# Editing a helical minibinder against a Thalassospira acetyltransferase

The starting design was a 73-residue minibinder with two helices, modelled against an acetyltransferase from Thalassospira.

Target: MAPATPDLTWLDCDFDDLSARHVHSLLKLRQQIFIIEQTCIFPDIDGLDPVCRHVIAYEGDDVLAAARIVAPGIDPDHTAQGDRPAIGRVVTSERLRGQGIGREVMRRAIAACEQQFAGKPIYLNGQLYLRDFYESLGFVQFGAEYDEDGIPHISMERPAG

Starting design: QHHHHHHFTLEELEKFYKNVQKMYDHIFRLYKKAKKRGDDPEEIKAAEEILQMLEEDLRILREMMEEVKEEEQ

Predicted structure:
């Protein structure tokens, strides 16, 4: 049994099926984790949330971990995604640090992609320092490193099947 | 992929504005339906809090765009 999180509830669903309390908590968690100065959330808001599937882990009203699944063809800004579903916006609360929750979020996001998009590989655009972590989940880098907002990033895909 | 907290061009700010407005409109439609149905007051309050967050971002973005336009004169 995973020792990391007694009482977490896991949910994956379309955006409109999330409760408003969970949406509010999710947006605040993403704000806290991403390097966004001030109280603004607009750099994180890309217009895609309402048409995506979301994986969350929560305790009561508090969302403590999450990922977002972006279907092929709906994100005009990430042409490297191609015809693959993408996993992004992967966040874990500091409260859960060191408890393996990041791996569990990814495992559940991968499963959701496989269920909804059977037979397609899965894309992600990740920070370079997490490459070994993503590789342990079956992702393989393609393309060169590139800078995004001063942080090295890489494109990766997880083959189908 | 996206720039975080640096000088933004007018084009970038306009894109942020469009994205936040799209999110606001979506939440507002859900909020109106929830109020009409008489949903749980805590859910209604949470939707209002989300709308307030988005309204503040729209206000900030308008101010930033106006400053960039003035600099281009």
């Amino acid at each position: 049994m995973a020792p990391a999180t007694p009482d977490l509830t896991w949910l994956d669903c379309d955006f409109d099926d999330l409760s408003a309390r969970h949406v509010h908590s999710l947006l605040k968690l993403r704000q806290q984790i991403f390097i966004i100065e001030q109280t603004c959330i607009f750099p994180d808001i890309d217009g895609l949330d309402p048409v995506c599937r979301h994986v969350i882990a929560y305790e009561g009203d508090d969302v403590l971990a999450a990922a977002r699944i972006v279907a092929p063809g709906i994100d005009p800004d990430h042409t490297a995604q191609g015809d693959r579903p993408a996993i992004g916006r992967v966040v874990t609360s500091e409260r859960l640090r060191g408890q393996g929750i990041g791996r569990e979020v990814m495992r559940r996001a991968i499963a959701a992609c496989e269920q909804q998009f059977a037979g397609k590989p899965i894309y992600l655009n990740g920070q370079l320092y997490l490459r070994d972590f993503y590789e342990s989940l079956g992702f393989v880098q393609f393309g060169a490193e590139y800078d995004e907002d001063g942080i090295p990033h890489i494109s990766m895909e997880r083959p189908a099947g | 992929q996206h720039h975080h907290h640096h000088h933004f061009t007018l084009e970038e700010l306009e894109k942020f504005y469009k994205n936040v407005q799209k999110m606001y409109d979506h939440i507002f439609r859900l909020y109106k339906k929830a109020k009409k149905r008489g949903d749980d007051p805590e859910e209604i309050k949470a939707a209002e809090e989300i709308l307030q967050m988005l309204e503040e971002d729209l206000r900030i973005l308008r101010e930033m765009m106006e400053e960039v336009k003035e600099e281009e004169q």

Binder helix 1 laid Phe16, Val20, Met23 and Ile27 across a nonpolar patch formed by target Phe15, Leu27, Phe42, Pro43, Ile45 and Pro50. Binder helix 2 ran from target Ala20, Arg21 and His24 to the loop carrying target Ile41 and Phe42. All structures and binding effects here were computed, and none was measured.

## p.His5Asn/p.Met23Phe/p.Ala47His

Modelled with the target, this mutant seemed a stronger binder than the start and became the working design. Binder Phe23 met the same target residues as methionine had (Phe15, Leu27, Ile45 and Pro50), and its rigid ring may have filled that greasy site better. Binder His47 rested on target Ala20, which alanine had only grazed, while Asn5 lost a faint contact with target Glu37. No edit could be credited alone.

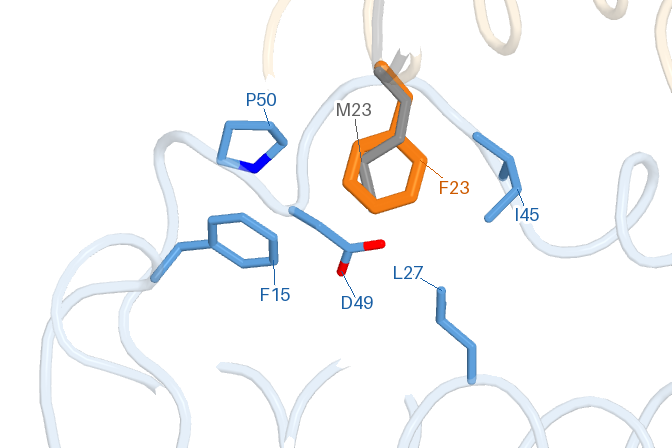
Binder p.Met23Phe, old side chain gray and new orange, with target Phe15, Leu27, Ile45 and Pro50 in blue. These views use one predicted model apiece and draw its polar contacts as dashes; some don't hold up in repeat predictions, and the text doesn't count them.

## p.Lys15Pro/p.Ile50Asn/p.Leu61Val

Per the model, these edits probably left affinity about the same, so the working design stood. Binder Pro15 gave up the salt bridge to target Asp77, and Val61 still lay against target Phe42. Binder Asn50 exchanged nonpolar contact with target Ala20 and Val23 for hydrogen bonds to His24 and the Ala20 backbone, which may have offset the losses.

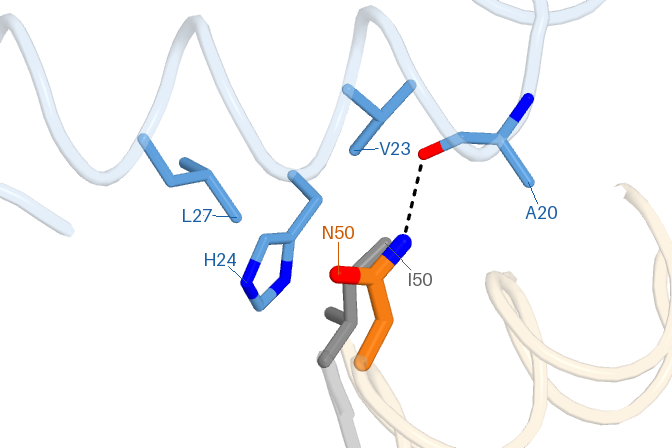
Binder p.Ile50Asn beside target Ala20, Val23, His24 and Leu27.

## p.His26Asn

With this edit, predicted binding was poorer, and the mutant was dropped. Binder His26 had lain against target Phe15 and Pro50 while hydrogen bonding to Asp16, but asparagine kept only the Pro50 contact. A new salt bridge from binder Arg29 to target Asp16 evidently did not compensate. The site appeared to suit a ring that could both pack and hydrogen bond.

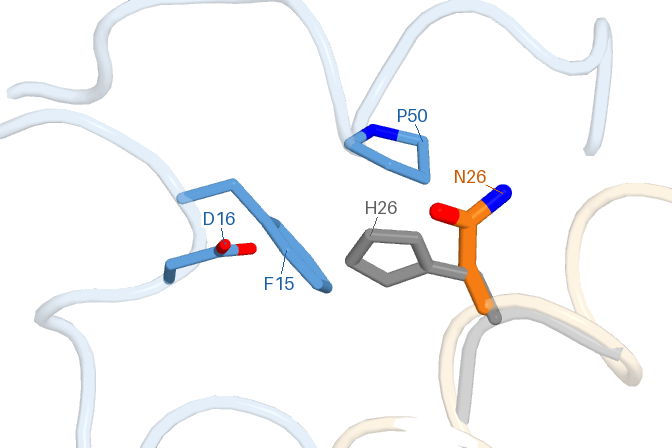
Binder p.His26Asn with target Phe15, Asp16 and Pro50.

## p.Glu43Trp/p.Ile50Val/p.Asp57Thr

These edits left a much weaker predicted binder, with no reliable placement on the target, and were discarded. Binder Glu43 had paired with target Arg21, Ile50 had covered target Ala20, Val23 and His24, and Asp57 had hydrogen bonded to the backbone of target Ile41 and Phe42. Disturbing sites all along helix 2 may have been too much, but the damage could not be apportioned.

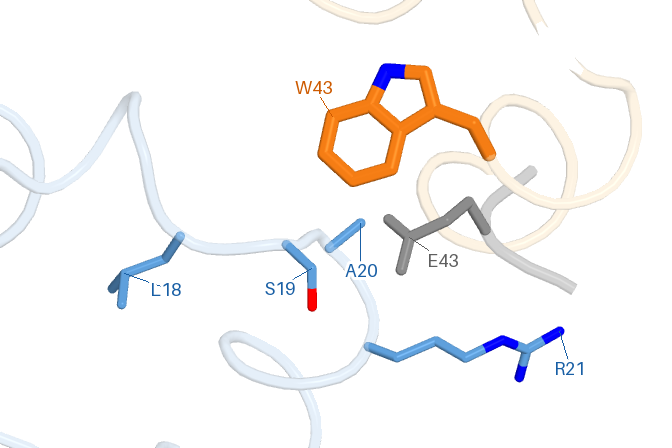
Binder p.Glu43Trp near target Ser19, Ala20 and Arg21.

## p.His26Asp/p.Ala46Lys/p.Ile50Pro

This mutant seemed a far weaker binder in the model, which could not dock it with confidence, and it was set aside. In the earlier arrangement, binder Asp26 would have faced target Asp16 and binder Lys46 target Arg21, both pairings of like charge. Proline at binder position 50 could also have broken helix 2. Any of these might have contributed.

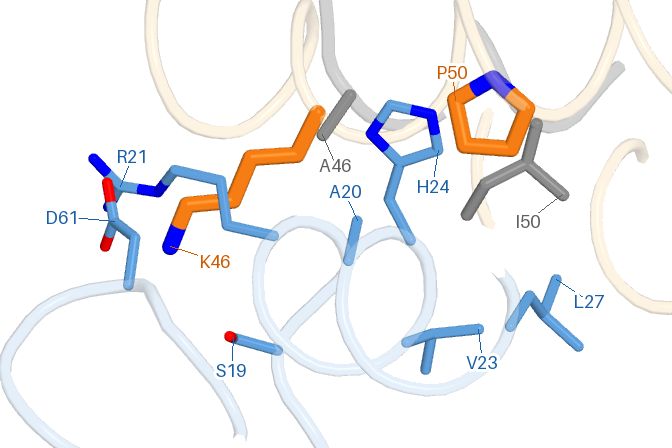
Binder p.Ile50Pro and p.Ala46Lys laid onto the earlier pose, near target Ala20, Arg21, Val23 and His24.

## p.Val20Phe/p.Phe23Tyr/p.Met53Thr

The model suggested little change in affinity, and these edits were not kept. Binder Phe20 added target Ile41 to its neighbors Phe42 and Ile45. Binder Tyr23 preserved the ring's packing and hydrogen bonded to target Asp49, whereas Thr53 lost methionine's contact with target Ile41. Gains and losses may have cancelled.

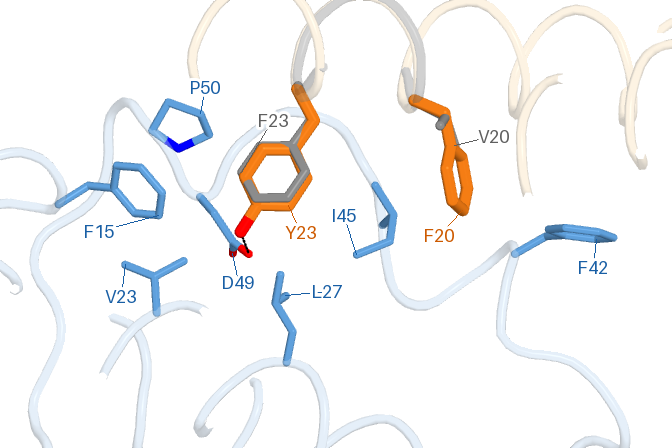
Binder p.Phe23Tyr and p.Val20Phe among target Phe15, Leu27, Phe42, Ile45, Asp49 and Pro50.

## p.Ala46Leu

Binding was likely to be poorer with this edit, which was rejected. Like alanine, binder Leu46 touched target Ala20 and Arg21, and it also reached His24. Elsewhere, however, binder Val20, Leu30 and Glu43 lost contact with target Phe42, Asp16 and Ser19, respectively. The extra bulk may have nudged the binder out of its close fit.

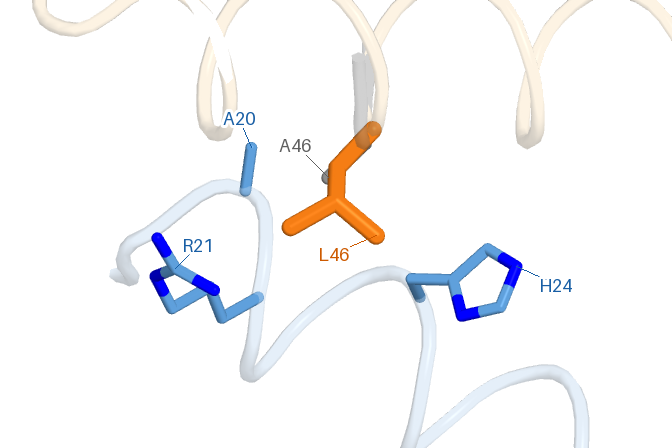
Binder p.Ala46Leu against target Ala20, Arg21 and His24.

## p.Ala46Asp/p.Glu49Ile/p.Asp57His

This combination gave a predicted binder about as good as the working design, which stayed in place. Binder Asp46 gained a salt bridge to target Arg21 as binder Asp40 lost one. Binder Ile49 still touched target His24, and binder His57 still touched target Ile41 and Phe42, but neither kept its predecessor's hydrogen bonding. Those bonds therefore looked dispensable in this setting.

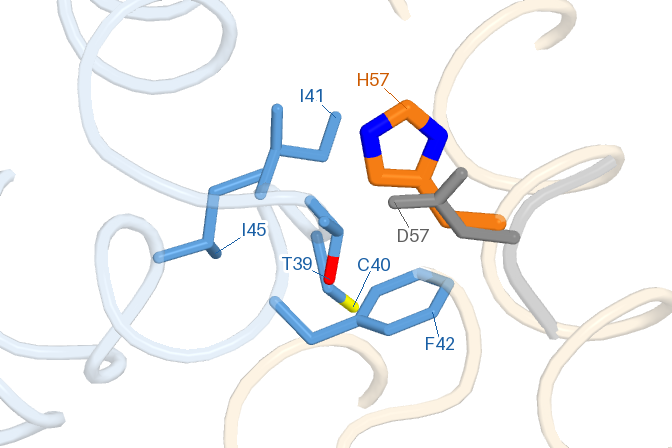
Binder p.Asp57His beside target Cys40, Ile41 and Phe42.

## p.Glu43Ser

In the modelled complex, this mutant seemed no different as a binder, and it was not adopted. Glutamate had lain along target Ser19 to Arg21, with a hydrogen bond to the Ala20 backbone and a salt bridge to Arg21. Serine only brushed target Ala20. The contacts did not explain why so much could be lost at no apparent cost.

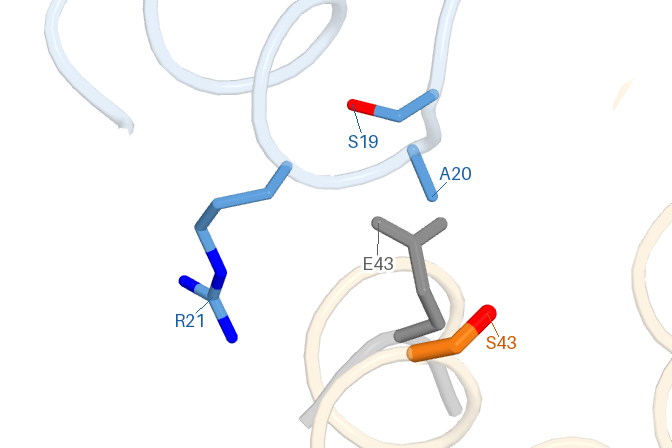
Binder p.Glu43Ser near target Ser19, Ala20 and Arg21.

## p.His3Asn/p.Ile27Ala/p.Ile50Arg

According to the model, these edits probably cut affinity sharply, leaving no trustworthy pose, and they were discarded. Binder His3 had made no lasting contact, making the other edits likelier causes. Binder Ala27 offered less surface to target Phe15, and Arg50 put a long, charged side chain where isoleucine had fitted against target Ala20, Val23 and His24.

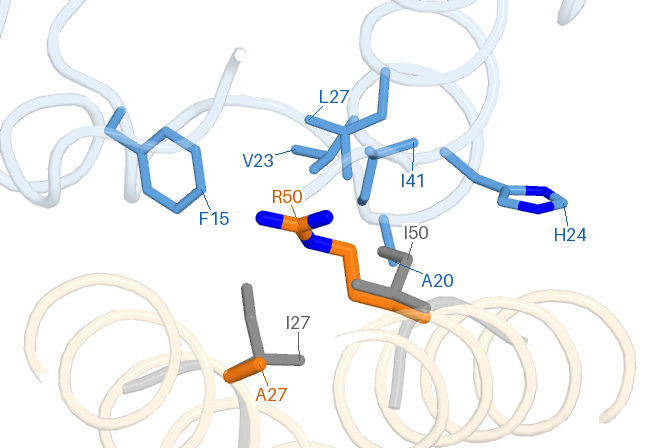
Binder p.Ile50Arg and p.Ile27Ala laid onto the earlier pose, with target Phe15, Ala20, Val23 and His24.

## p.Asp57Ser

Predicted binding was better with this edit, and the mutant became the working design. Aspartate had touched target Cys40, Ile41 and Phe42 and hydrogen bonded to the loop backbone, while serine touched only Phe42. Fewer contacts did not readily explain a gain. Possibly, holding a charge tightly against this largely nonpolar loop had cost more than the hydrogen bonds repaid.

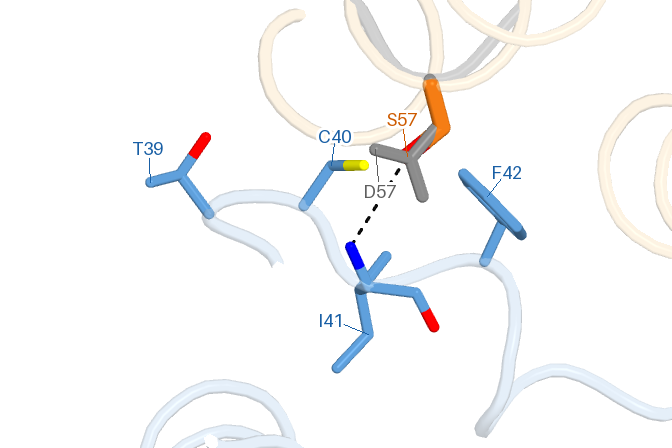
Binder p.Asp57Ser beside target Cys40, Ile41 and Phe42.

## p.Asn5Arg/p.Val20Leu/p.Glu43Asp

These edits left the binder weaker by prediction and were dropped. Binder Asp43 kept the salt bridge to target Arg21 but lost the packing and the hydrogen bond to the Ala20 backbone. Binder Leu20 held target Ile45 but not Phe42, which also slipped from binder Ser57. Binder Arg5 scarcely reached target Glu37. Either end of the interface could have been responsible.

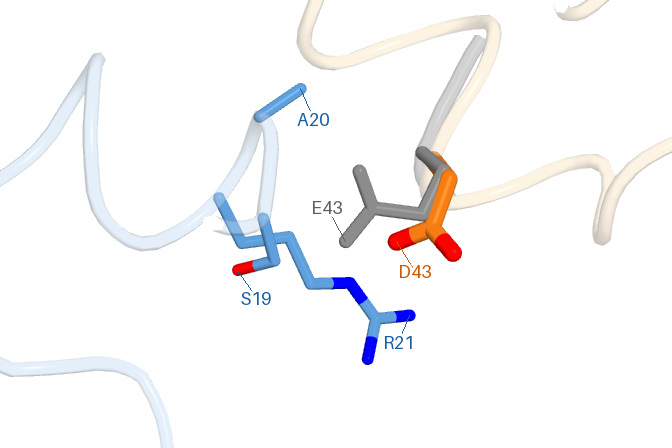
Binder p.Glu43Asp with target Ser19, Ala20 and Arg21.

## p.Glu43Gln

Modelled with the target, this mutant seemed a weaker binder and was not retained. Glutamine kept the hydrogen bond to the target Ala20 backbone but lost the packing and the Arg21 salt bridge, which binder Glu42 took up. Serine had shed that bridge harmlessly in the previous working design, so lost charge alone was an incomplete explanation.

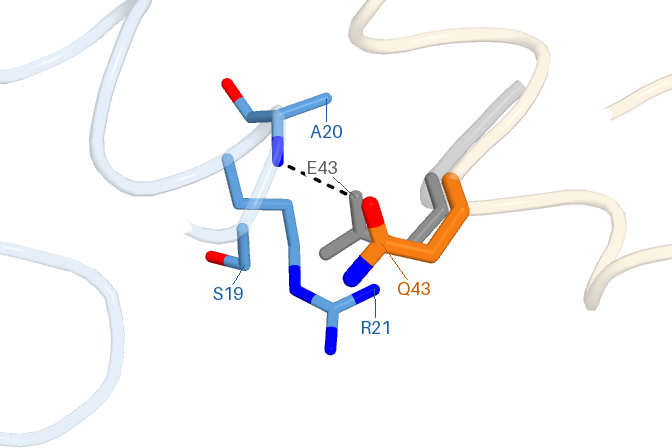
Binder p.Glu43Gln with target Ser19, Ala20 and Arg21.

## p.Phe16Ile/p.Phe23Lys/p.Ile27Leu

Per the model, these edits probably lowered affinity greatly; the pose became uncertain, and they were rejected. Binder Phe16 had covered target Phe42 and Pro43, and binder Ile27 had met target Phe15. Lysine at binder position 23 would have brought a charge into the nonpolar site around target Leu27 and Ile45. That was the likeliest liability, though it was not tested alone.

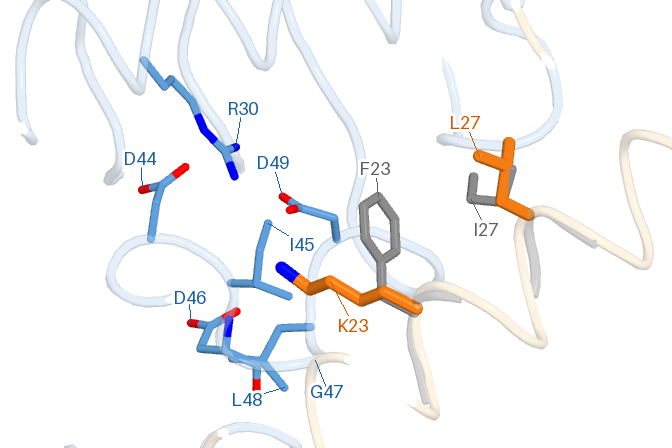
Binder p.Phe23Lys and p.Ile27Leu, with target Arg30 and the stretch from Asp44 to Asp49.

## p.His4Tyr/p.His6Asn/p.Ser57Glu

With these edits, binding was likely to be better, and the mutant became the working design. Binder Tyr4, replacing an unengaged histidine, grazed target Ile41, and Asn6 lost a faint contact with target Glu37. Binder Glu57 left target Phe42 and only skimmed Ile45, so its charge was not held tightly against the loop. The pose shifted, separating binder Val20 from target Phe42 and binder Met53 from target Ile41. These contacts did not account for the gain.

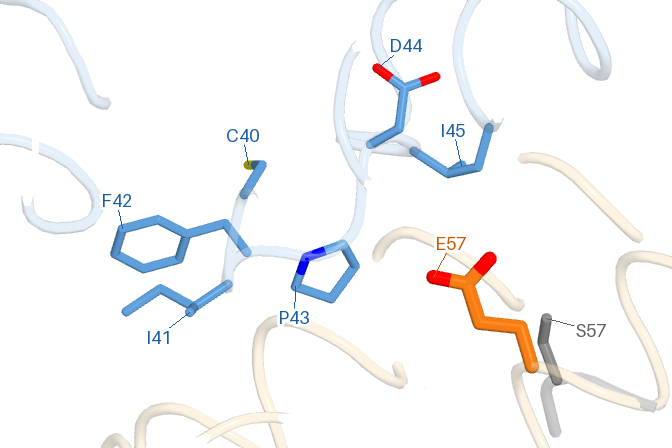
Binder p.Ser57Glu near target Ile41, Phe42 and Ile45.

## p.Lys22Arg/p.Leu30Met/p.Glu43Tyr

These edits made for a far weaker predicted binder and were discarded. Binder Arg22 gained a hydrogen bond to the target Asp46 backbone, but Met30 loosened leucine's contact with target Asp16. Binder Tyr43 lay along target Ser19 to Arg21 without glutamate's salt bridge or hydrogen bond, and binder Glu49 lost its hydrogen bond to target His24. As with tryptophan, a large ring may have suited position 43 poorly, though neither was tried alone.

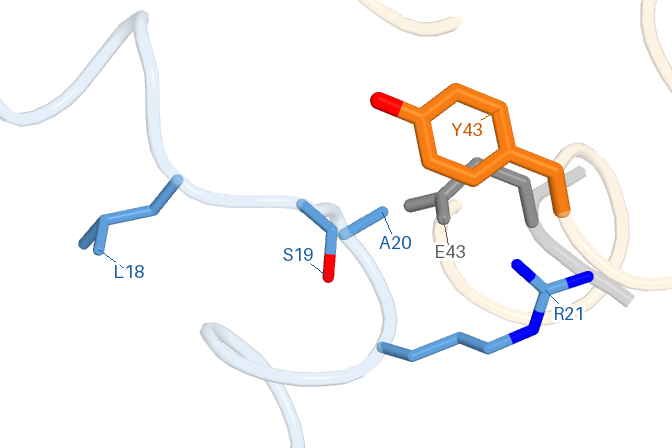
Binder p.Glu43Tyr against target Ser19, Ala20 and Arg21.

## p.Val20Met

This mutant, modelled in complex, seemed no different as a binder, so the working design was kept. Methionine touched target Ile45 just as valine had. Its extra length found no new partner, suggesting that a small nonpolar side chain sufficed.

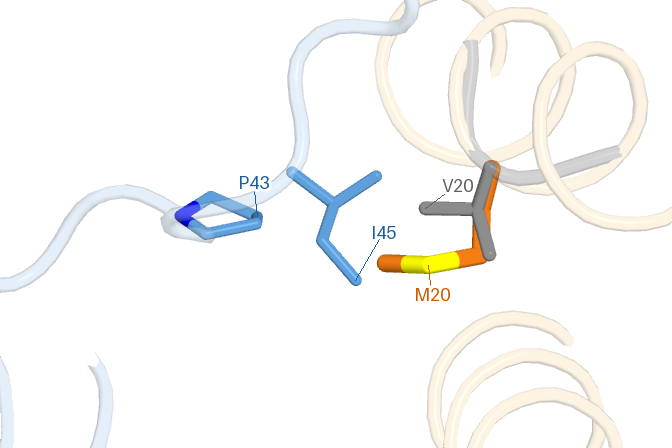
Binder p.Val20Met near target Pro43 and Ile45.

## The final design and what the target favored

The best design carried p.His4Tyr/p.His5Asn/p.His6Asn/p.Met23Phe/p.Ala47His/p.Asp57Glu. It was predicted to bind far better than the start, with a confidently modelled interface.

Final design: QHHYNNHFTLEELEKFYKNVQKFYDHIFRLYKKAKKRGDDPEEIKAHEEILQMLEEELRILREMMEEVKEEEQ

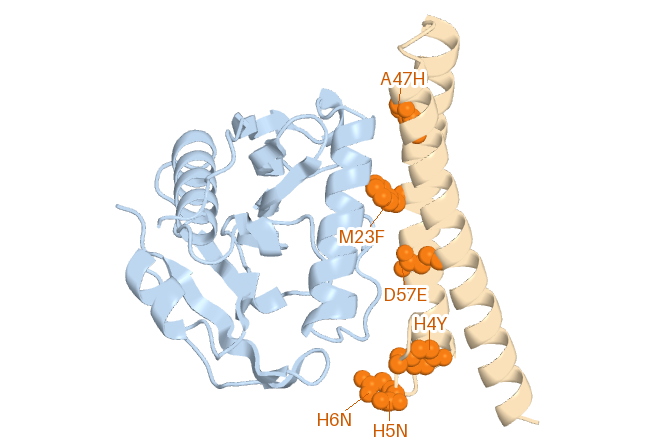
The final complex, target pale blue and binder pale orange, with side chains that differ from the start as orange spheres.

On binder helix 1, the predictions favored an aromatic ring at position 23, amid target Phe15, Leu27, Ile45 and Pro50, flanked by nonpolar Phe16, Val20 and Ile27. They preferred histidine to asparagine at binder position 26, where it met target Phe15 and Asp16.

On binder helix 2, they supported a small residue at 46 and a compact, uncharged one at 50, facing target Ala20 to His24. Glutamate at binder position 43, paired with target Arg21, was never bettered, although serine matched it. At binder position 57, serine beat aspartate, and glutamate accompanied a further gain, so hydrogen bonds to the target loop looked unnecessary.

The predictions argued against binder Asn26, Gln43 and Leu46, each tested alone. From combined edits, and so less certainly, they also warned against a charge at binder position 23, like-charge pairings at 26 and 46, large rings at 43, and proline or arginine at 50.